Side-chain changes in a nanobody against a wheat pectinesterase inhibitor domain protein

The target was a pectinesterase inhibitor domain-containing protein from Triticum aestivum.

Target sequence: MQQGHINLSPSHKEETTAYAILVLSAAVESTRTTSHTLTYQLQKNASISVQERAFYGACLTDYVAALNSLYHTLVVMLPNCFFQGINDDYLSALASVNSCRDRFIGPAMYMSPVYPLVLADRNKALLAYSLGKLLL

Starting nanobody, numbered sequentially along the chain: QVQLVESGGGLVQAGGSLRLSCAASGFTISLFFVAWYRQAPGKEREWVAAIRGNGGSTKYADSVKGRFTISRDNAKNTVYLQMNSLKPEDTAVYYCYVPGFEQYWGQGTQVTVSA

Computed backbone of the complex, before any changes:
């Protein structure tokens, strides 16, 4: 049954879908940009510690997983109005970004140039999720 | 250098089959979400099929469901689109799309299905 919460009218649902795509696209772009920063740190920054190198690598793995989930919703689900199941994509992506966030402990939380980017990515993914929920 | 190269297009009679290939170089395609799109003359590019990264599930547009199968061969770093029971309305240029850390599109391969 599509009835499980307040249903949007057809014109409001179409409008909400368009905004959900825009916000999700921004979250994807932010996530991609952070991936480039992680790659740059691993490849070009000789000053990062052995610890930072290890968790930056793990963060890239987290970000591949996040992008796989976000792209599934952005490319397949929202454009085709396949709304059932989009929560799984958003929640998987959030879990992956949070996994990267949680690798930053102690001084890394305020010394790493990557940490604030991960926090911003999480916030954008969370906003995308909040809009996507309206389509369920 | 990252590259996606489609192949396998051609002319085929209605009811026939083709297998398209999207061969990747410069990255490991199996880690990433991959989609096939097509564009018929005078029409917008439309989504056809997708496969999630890391052995993930597949999805198909209603117009091709049951006729087309997306798959991958990790040893060859390649994604396939098996197209069966082809119809004239399947005539289009087919594109492979990998929206990973970068946005990668192949050059396209022409599929023509004659009545």
């Amino acid at each position: 049954m599509q009835q499980g919460h307040i249903n949007l009218s057809p014109s409001h649902k179409e409008e909400t879908t368009a905004y959900a795509i825009l916000v999700l696209s921004a979250a994807v772009e932010s996530t991609r940009t952070t991936s480039h920063t992680l790659t740059y740190q691993l490849q070009k920054n000789a000053s990062i510690s052995v610890q930072e190198r290890a968790f930056y690598g793990a963060c890239l793995t987290d970000y591949v997983a996040a992008l796989n989930s976000l792209y599934h919703t952005l490319v397949v689900m929202l454009p085709n109005c396949f709304f059932q199941g989009i929560n799984d994509d958003y929640l998987s992506a959030l879990a992956s970004v949070n996994s990267c966030r949680d690798r930053f402990i102690g001084p890394a939380m305020y010394m790493s140039p990557v940490y604030p980017l991960v926090l911003a990515d999480r916030n954008k993914a969370l906003l995308a999720y909040s809009l996507g929920k309206l389509l369920l | 250098q990252v590259q996606l190269v489609e192949s396998g297009g051609g002319l085929v009679q209605a009811g026939g089959s083709l297998r398209l290939s999207c061969a990747a170089s410069g990255f490991t395609i199996s880690l990433f979400f991959v989609a096939w799109y097509r564009q018929a003359p005078g029409k917008e590019r439309e989504w056809v099929a997708a496969i999630r990264g890391n052995g993930g599930s597949t999805k198909y547009a209603d117009s091709v469901k049951g006729r087309f199968t997306i798959s991958r061969d990790n040893a060859k770093n390649t994604v396939y689109l098996q197209m069966n029971s082809l119809k004239p309305e399947d005539t289009a240029v087919y594109y492979c799309y990998v929206p990973g850390f970068e946005q990668y599109w192949g050059q396209g391969t022409q599929v023509t299905v004659s009545a």

All structures and effects on binding described here were computed, not measured.

The first step was R52L+Y97P+F101P. The nanobody's R52, in CDR2, lay against target H72 and formed a salt bridge with D89. In CDR3, Y97 grazed target V75, while F101 touched S35, L60, V64 and L67 and hydrogen-bonded through its backbone to R32 and H36. Predicted affinity was far lower, and the nanobody could not be placed reliably. Losing a salt bridge or forcing prolines into the backbone could each have been responsible.

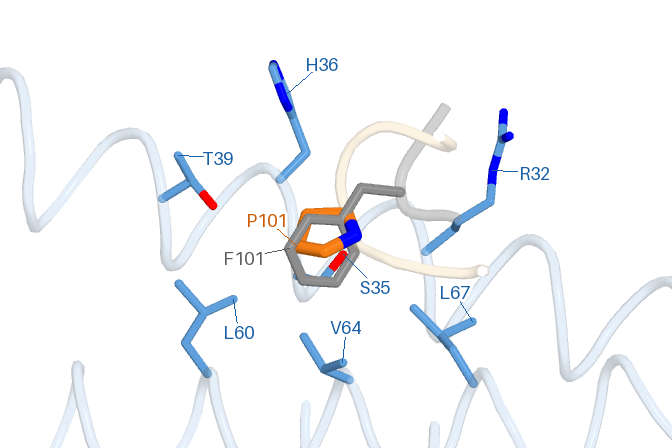
F101P near target R32, H36 and V64, with the old side chain gray, the new one orange and target residues blue. These views use one predicted model apiece and draw its polar contacts as dashes; the text follows the consensus of the predictions, so the two can differ.

Next came F33Y, in CDR1. F33 nestled among target Y71, H72, V75 and V76, with a backbone hydrogen bond to N68. The change was predicted to diminish binding sharply, leaving no trustworthy pose. Tyrosine adds only a hydroxyl, so this partly nonpolar site may have lacked room or a partner for it.

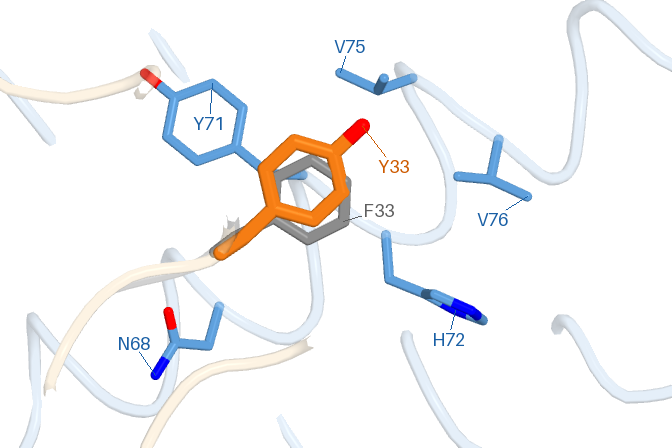
F33Y overlaid on the earlier pose, with target Y71, H72, V75 and V76.

A35S changed a CDR1 alanine that brushed target V75. Predicted affinity was much lower. The serine brushed V76 instead, and the nanobody's F32 gained contact with target N68, but framework Y37 lost target V75, and F101 lost both L67 and its hydrogen bond to target R32. A polar group beside the valines may have unsettled the fit.

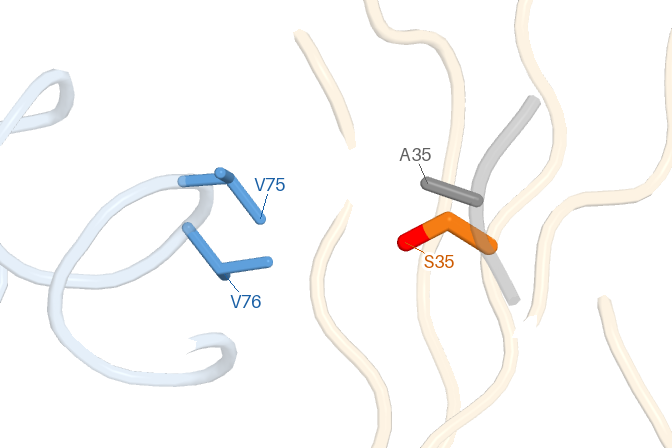
A35S beside target V75 and V76.

F33G removed the ring that sat among target Y71, H72, V75 and V76. This was predicted to diminish binding greatly, and no dependable pose emerged. Glycine probably left that surface uncovered and loosened the backbone that bonded to target N68.

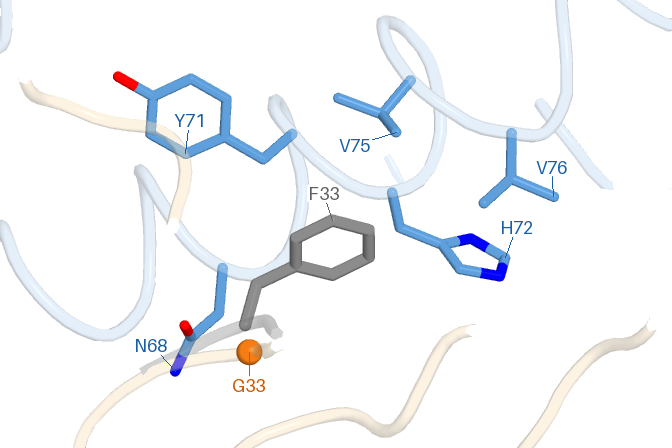
F33G overlaid on the earlier pose, with target N68, Y71, H72 and V75.

The following step combined L31I+F33G+P99V. The backbones of L31 and F33 bonded to target N68, while P99, in CDR3, rested on target Y71 and hydrogen-bonded to it through its backbone. Predicted affinity was far lower, with the placement uncertain. F33G alone had done as much, so little could be learned about the other changes.

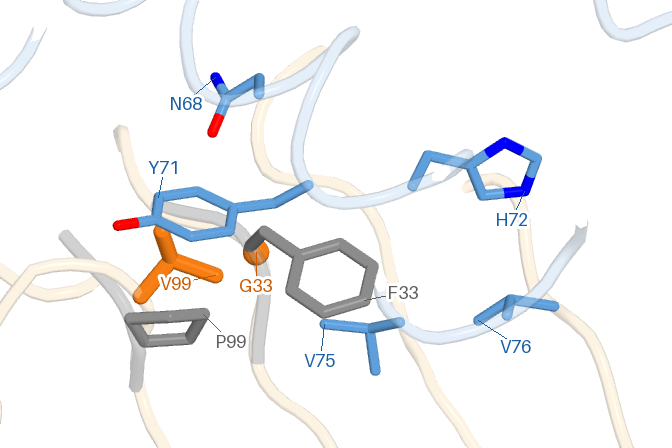
F33G and P99V overlaid on the earlier pose, with target N68, Y71 and V75.

Q103D replaced a CDR3 glutamine that hydrogen-bonded to target Y71. Predicted affinity was about the same, and the change was not kept. The aspartate formed a salt bridge with target R32, while F101 lost its backbone bond to that arginine and nearby contacts shifted. The gains and losses seem to have cancelled.

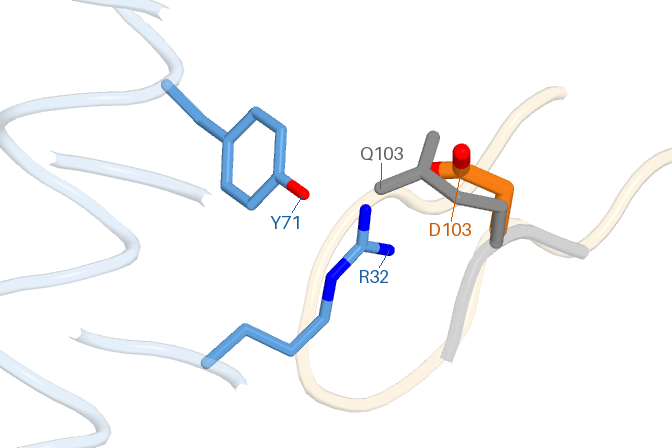
Q103D with target R32 and Y71.

P99I altered the proline resting on target Y71. It was predicted to diminish binding severely, and the pose became unreliable. Proline both restrains a loop and fits well against aromatic rings, and isoleucine, although nonpolar, may have reproduced neither role.

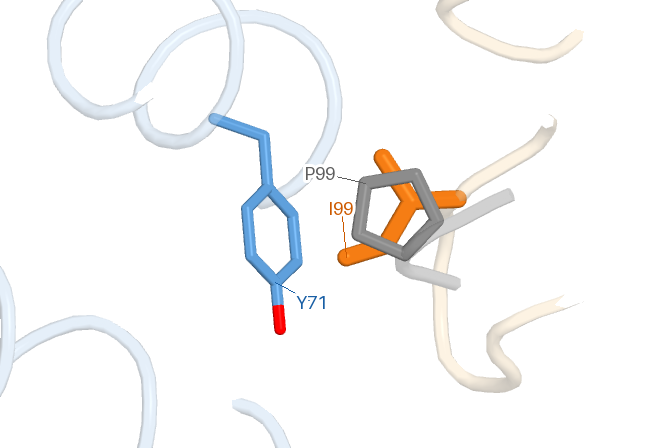
P99I beside target Y71.

P99I+F101S altered that proline along with the ring touching target S35, L60, V64 and L67. Predicted affinity was again far lower, without a clear pose. Because P99I had this effect by itself, the serine could not be judged.

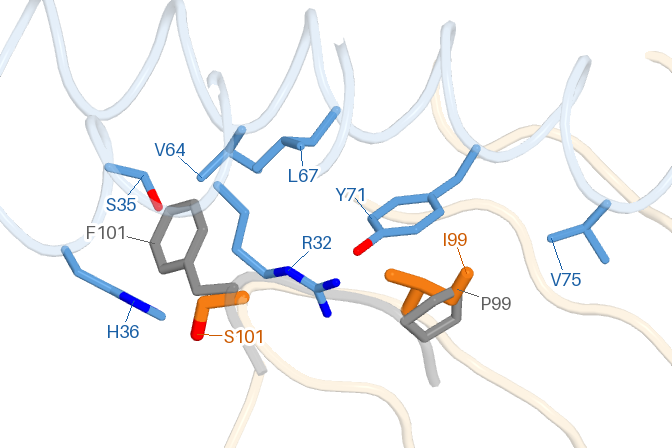
P99I and F101S with target R32, H36, V64 and Y71.

A50P+G53L changed two small CDR2 residues, which lightly touched target V76 and N68, respectively. The pair was predicted to diminish binding greatly, and no settled placement was found. Such light contacts did not explain the result, though proline may have distorted the strand leading into the loop.

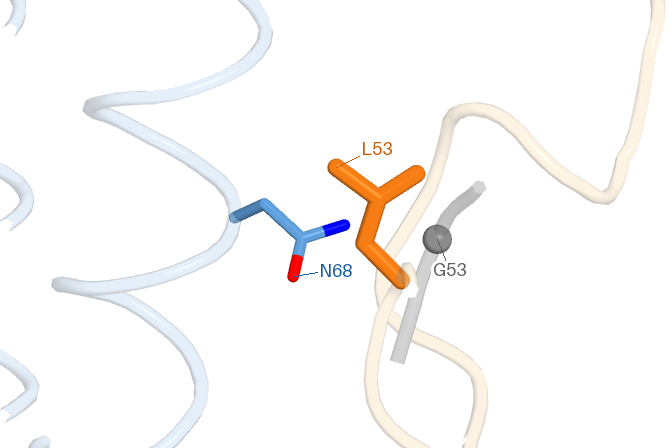
G53L near target N68.

P99W+E102A changed the proline on target Y71 and a CDR3 glutamate that formed a salt bridge with target R32 and a hydrogen bond with H36. Predicted affinity was much lower, and the pose was in doubt. A bulky ring in place of proline was a plausible cause, but it could not be separated from the lost charge.

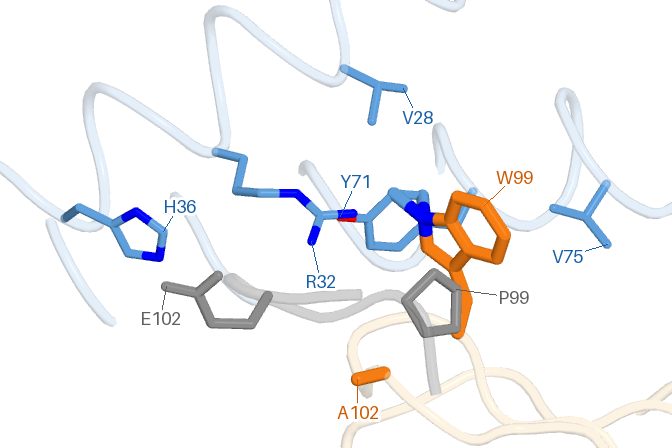
P99W and E102A with target R32, H36 and Y71.

F33I+R52T replaced the ring among target Y71, H72, V75 and V76 and the arginine paired with target D89. Predicted affinity was far lower, with no reliable arrangement of the complex. Isoleucine lacks a flat ring, and threonine is short and uncharged, so either could have mattered.

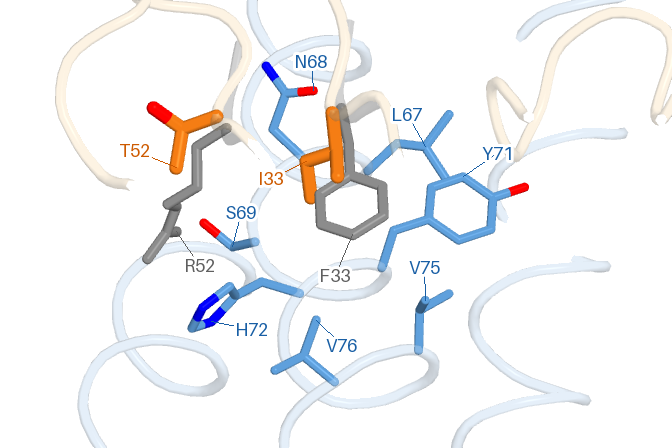
F33I and R52T overlaid on the earlier pose, with target Y71, H72, V75 and V76.

The next step, still from the starting design, was G53L+F101L+E102K. G53 skimmed target N68, F101 lay against S35, L60, V64 and L67, and both F101 and E102 bonded to target R32 and H36. Predicted affinity was higher, and this became the best design so far. L101 kept contact with target L60 and V64, while L53 and K102 had no lasting contacts. Elsewhere, the nanobody's F32 reached target N68, A50 settled against V76 and K59 moved from V76 to M77, while F33 and Y37 lost V75. The contacts did not readily explain the gain, and no single change could be credited.

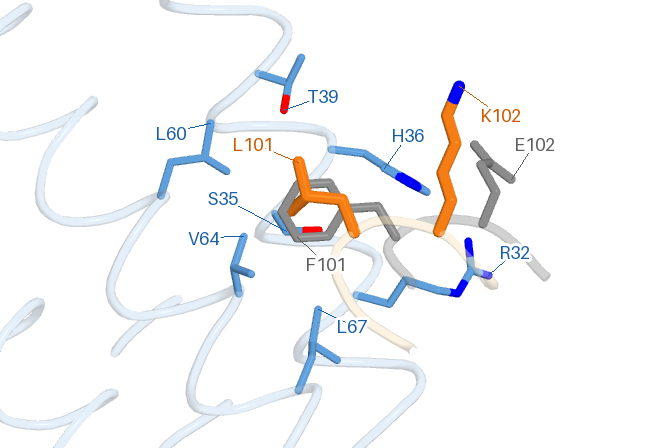
F101L and E102K with target R32, H36, L60 and V64.

In that design, R52L replaced an arginine that lay against target H72, hydrogen-bonded to it and formed a salt bridge with D89. The change was predicted to diminish binding sharply, and the nanobody had no dependable placement. Made alone, it suggested that this site needed arginine's reach and charge, consistent with both earlier steps that removed it.

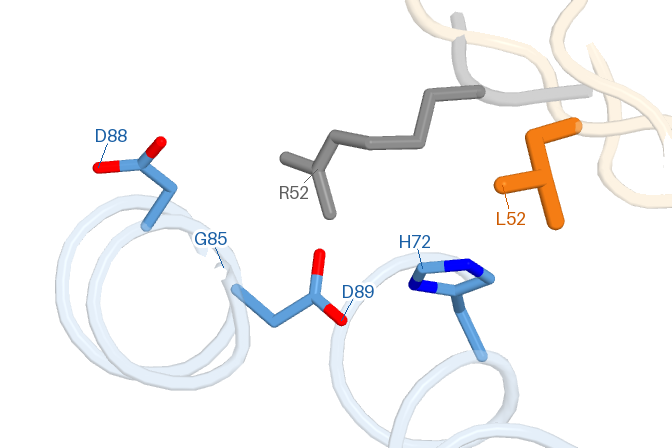
R52L with target H72, D88 and D89.

P99E changed the proline, which still rested on target Y71 but now made its backbone bond to N68. Predicted affinity was far lower, and the pose was unresolved. Glutamate probably gave up the loop's restraint as well as the close fit to the tyrosine.

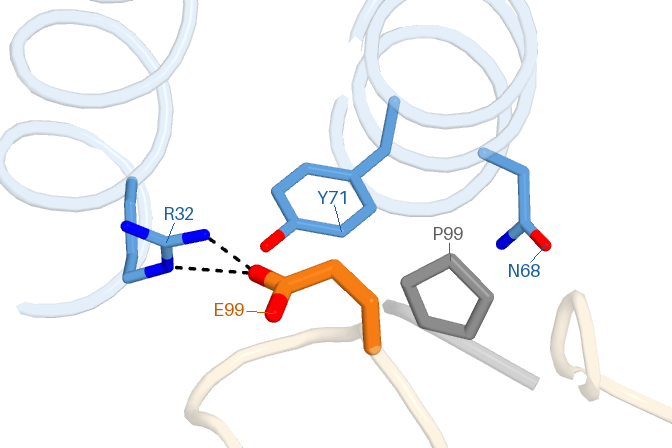
P99E with target R32, N68 and Y71.

F32L changed a CDR1 ring that touched target V64 and N68. It was predicted to boost binding and was carried into the best design so far. The leucine kept N68 but lost V64, and neighboring F33 regained target V75. The smaller side chain may have let F33 seat more fully.

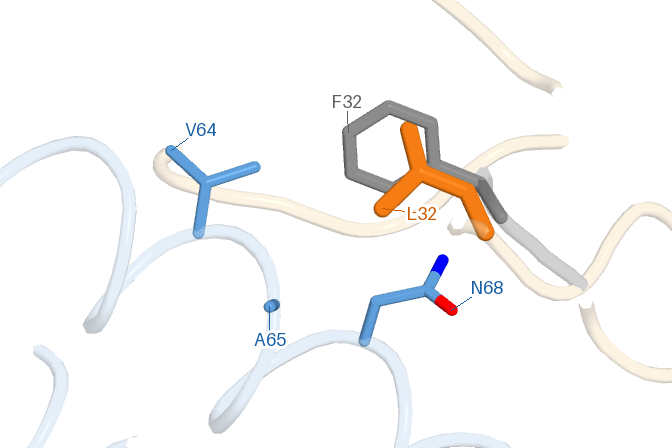
F32L with target V64, A65 and N68.

P99I was then tried in this background, where the proline again contacted target Y71 and N68. Predicted affinity was much lower. The isoleucine kept both contacts, but F33 lost target V75 and Q103 lost its hydrogen bond to Y71. This suggested that proline helped position its neighbors, beyond making contacts of its own.

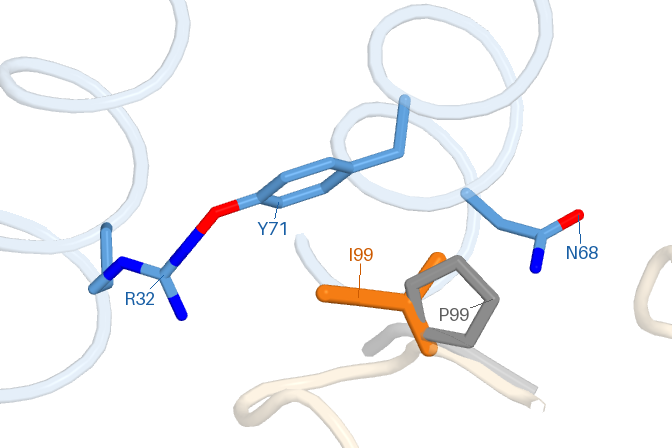
P99I with target R32, N68 and Y71.

L101D+K102E changed the leucine touching target L60 and V64 and a lysine with no steady partner. The pair was predicted to boost binding and was kept. D101 still touched V64 and made backbone hydrogen bonds to target R32 and H36, while the restored E102 formed a salt bridge with R32 and a hydrogen bond with H36. An acidic loop probably suited the target's arginine better than a basic one, although neither change was tested alone.

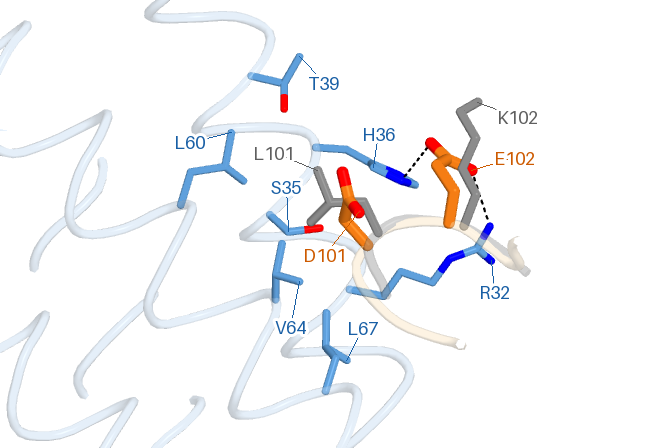
L101D and K102E with target R32, H36, L60 and V64.

This last design was the best overall. It carried F32L+G53L+F101D relative to the start, with far higher predicted affinity and a confidently modelled interface.

Final nanobody: QVQLVESGGGLVQAGGSLRLSCAASGFTISLLFVAWYRQAPGKEREWVAAIRLNGGSTKYADSVKGRFTISRDNAKNTVYLQMNSLKPEDTAVYYCYVPGDEQYWGQGTQVTVSA

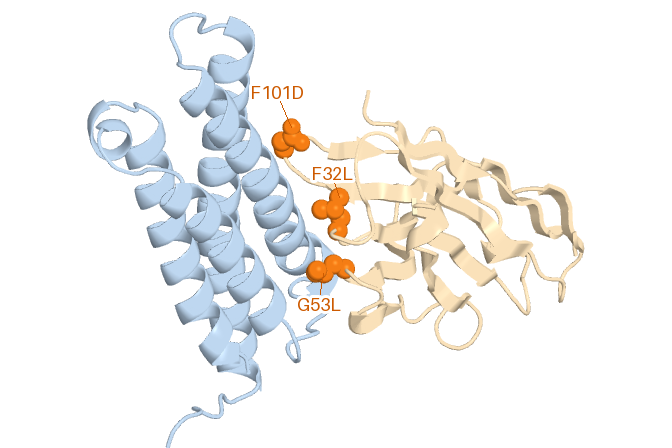
The final complex, with the target pale blue, the nanobody pale orange and side chains that differ from the start as orange spheres.

Against this target, the predictions favored a core of three nanobody residues: phenylalanine at 33 against target N68, Y71, H72, V75 and V76, arginine at 52 paired with D89, and proline at 99 on Y71. Framework W47 and CDR2 residues A50 and K59 extended the interface over target V76, M77, N80 and F82. Leucine was preferred to phenylalanine at nanobody position 32. Acidic residues at 101 and 102 suited target R32 and H36 as a pair, though a design with leucine and lysine there also improved on the start, and 103 accepted glutamine or aspartate. The predictions argued against replacing the nanobody's F33, R52 or P99, even with similar side chains such as tyrosine at 33, and against serine at its position 35, beside the target's valines.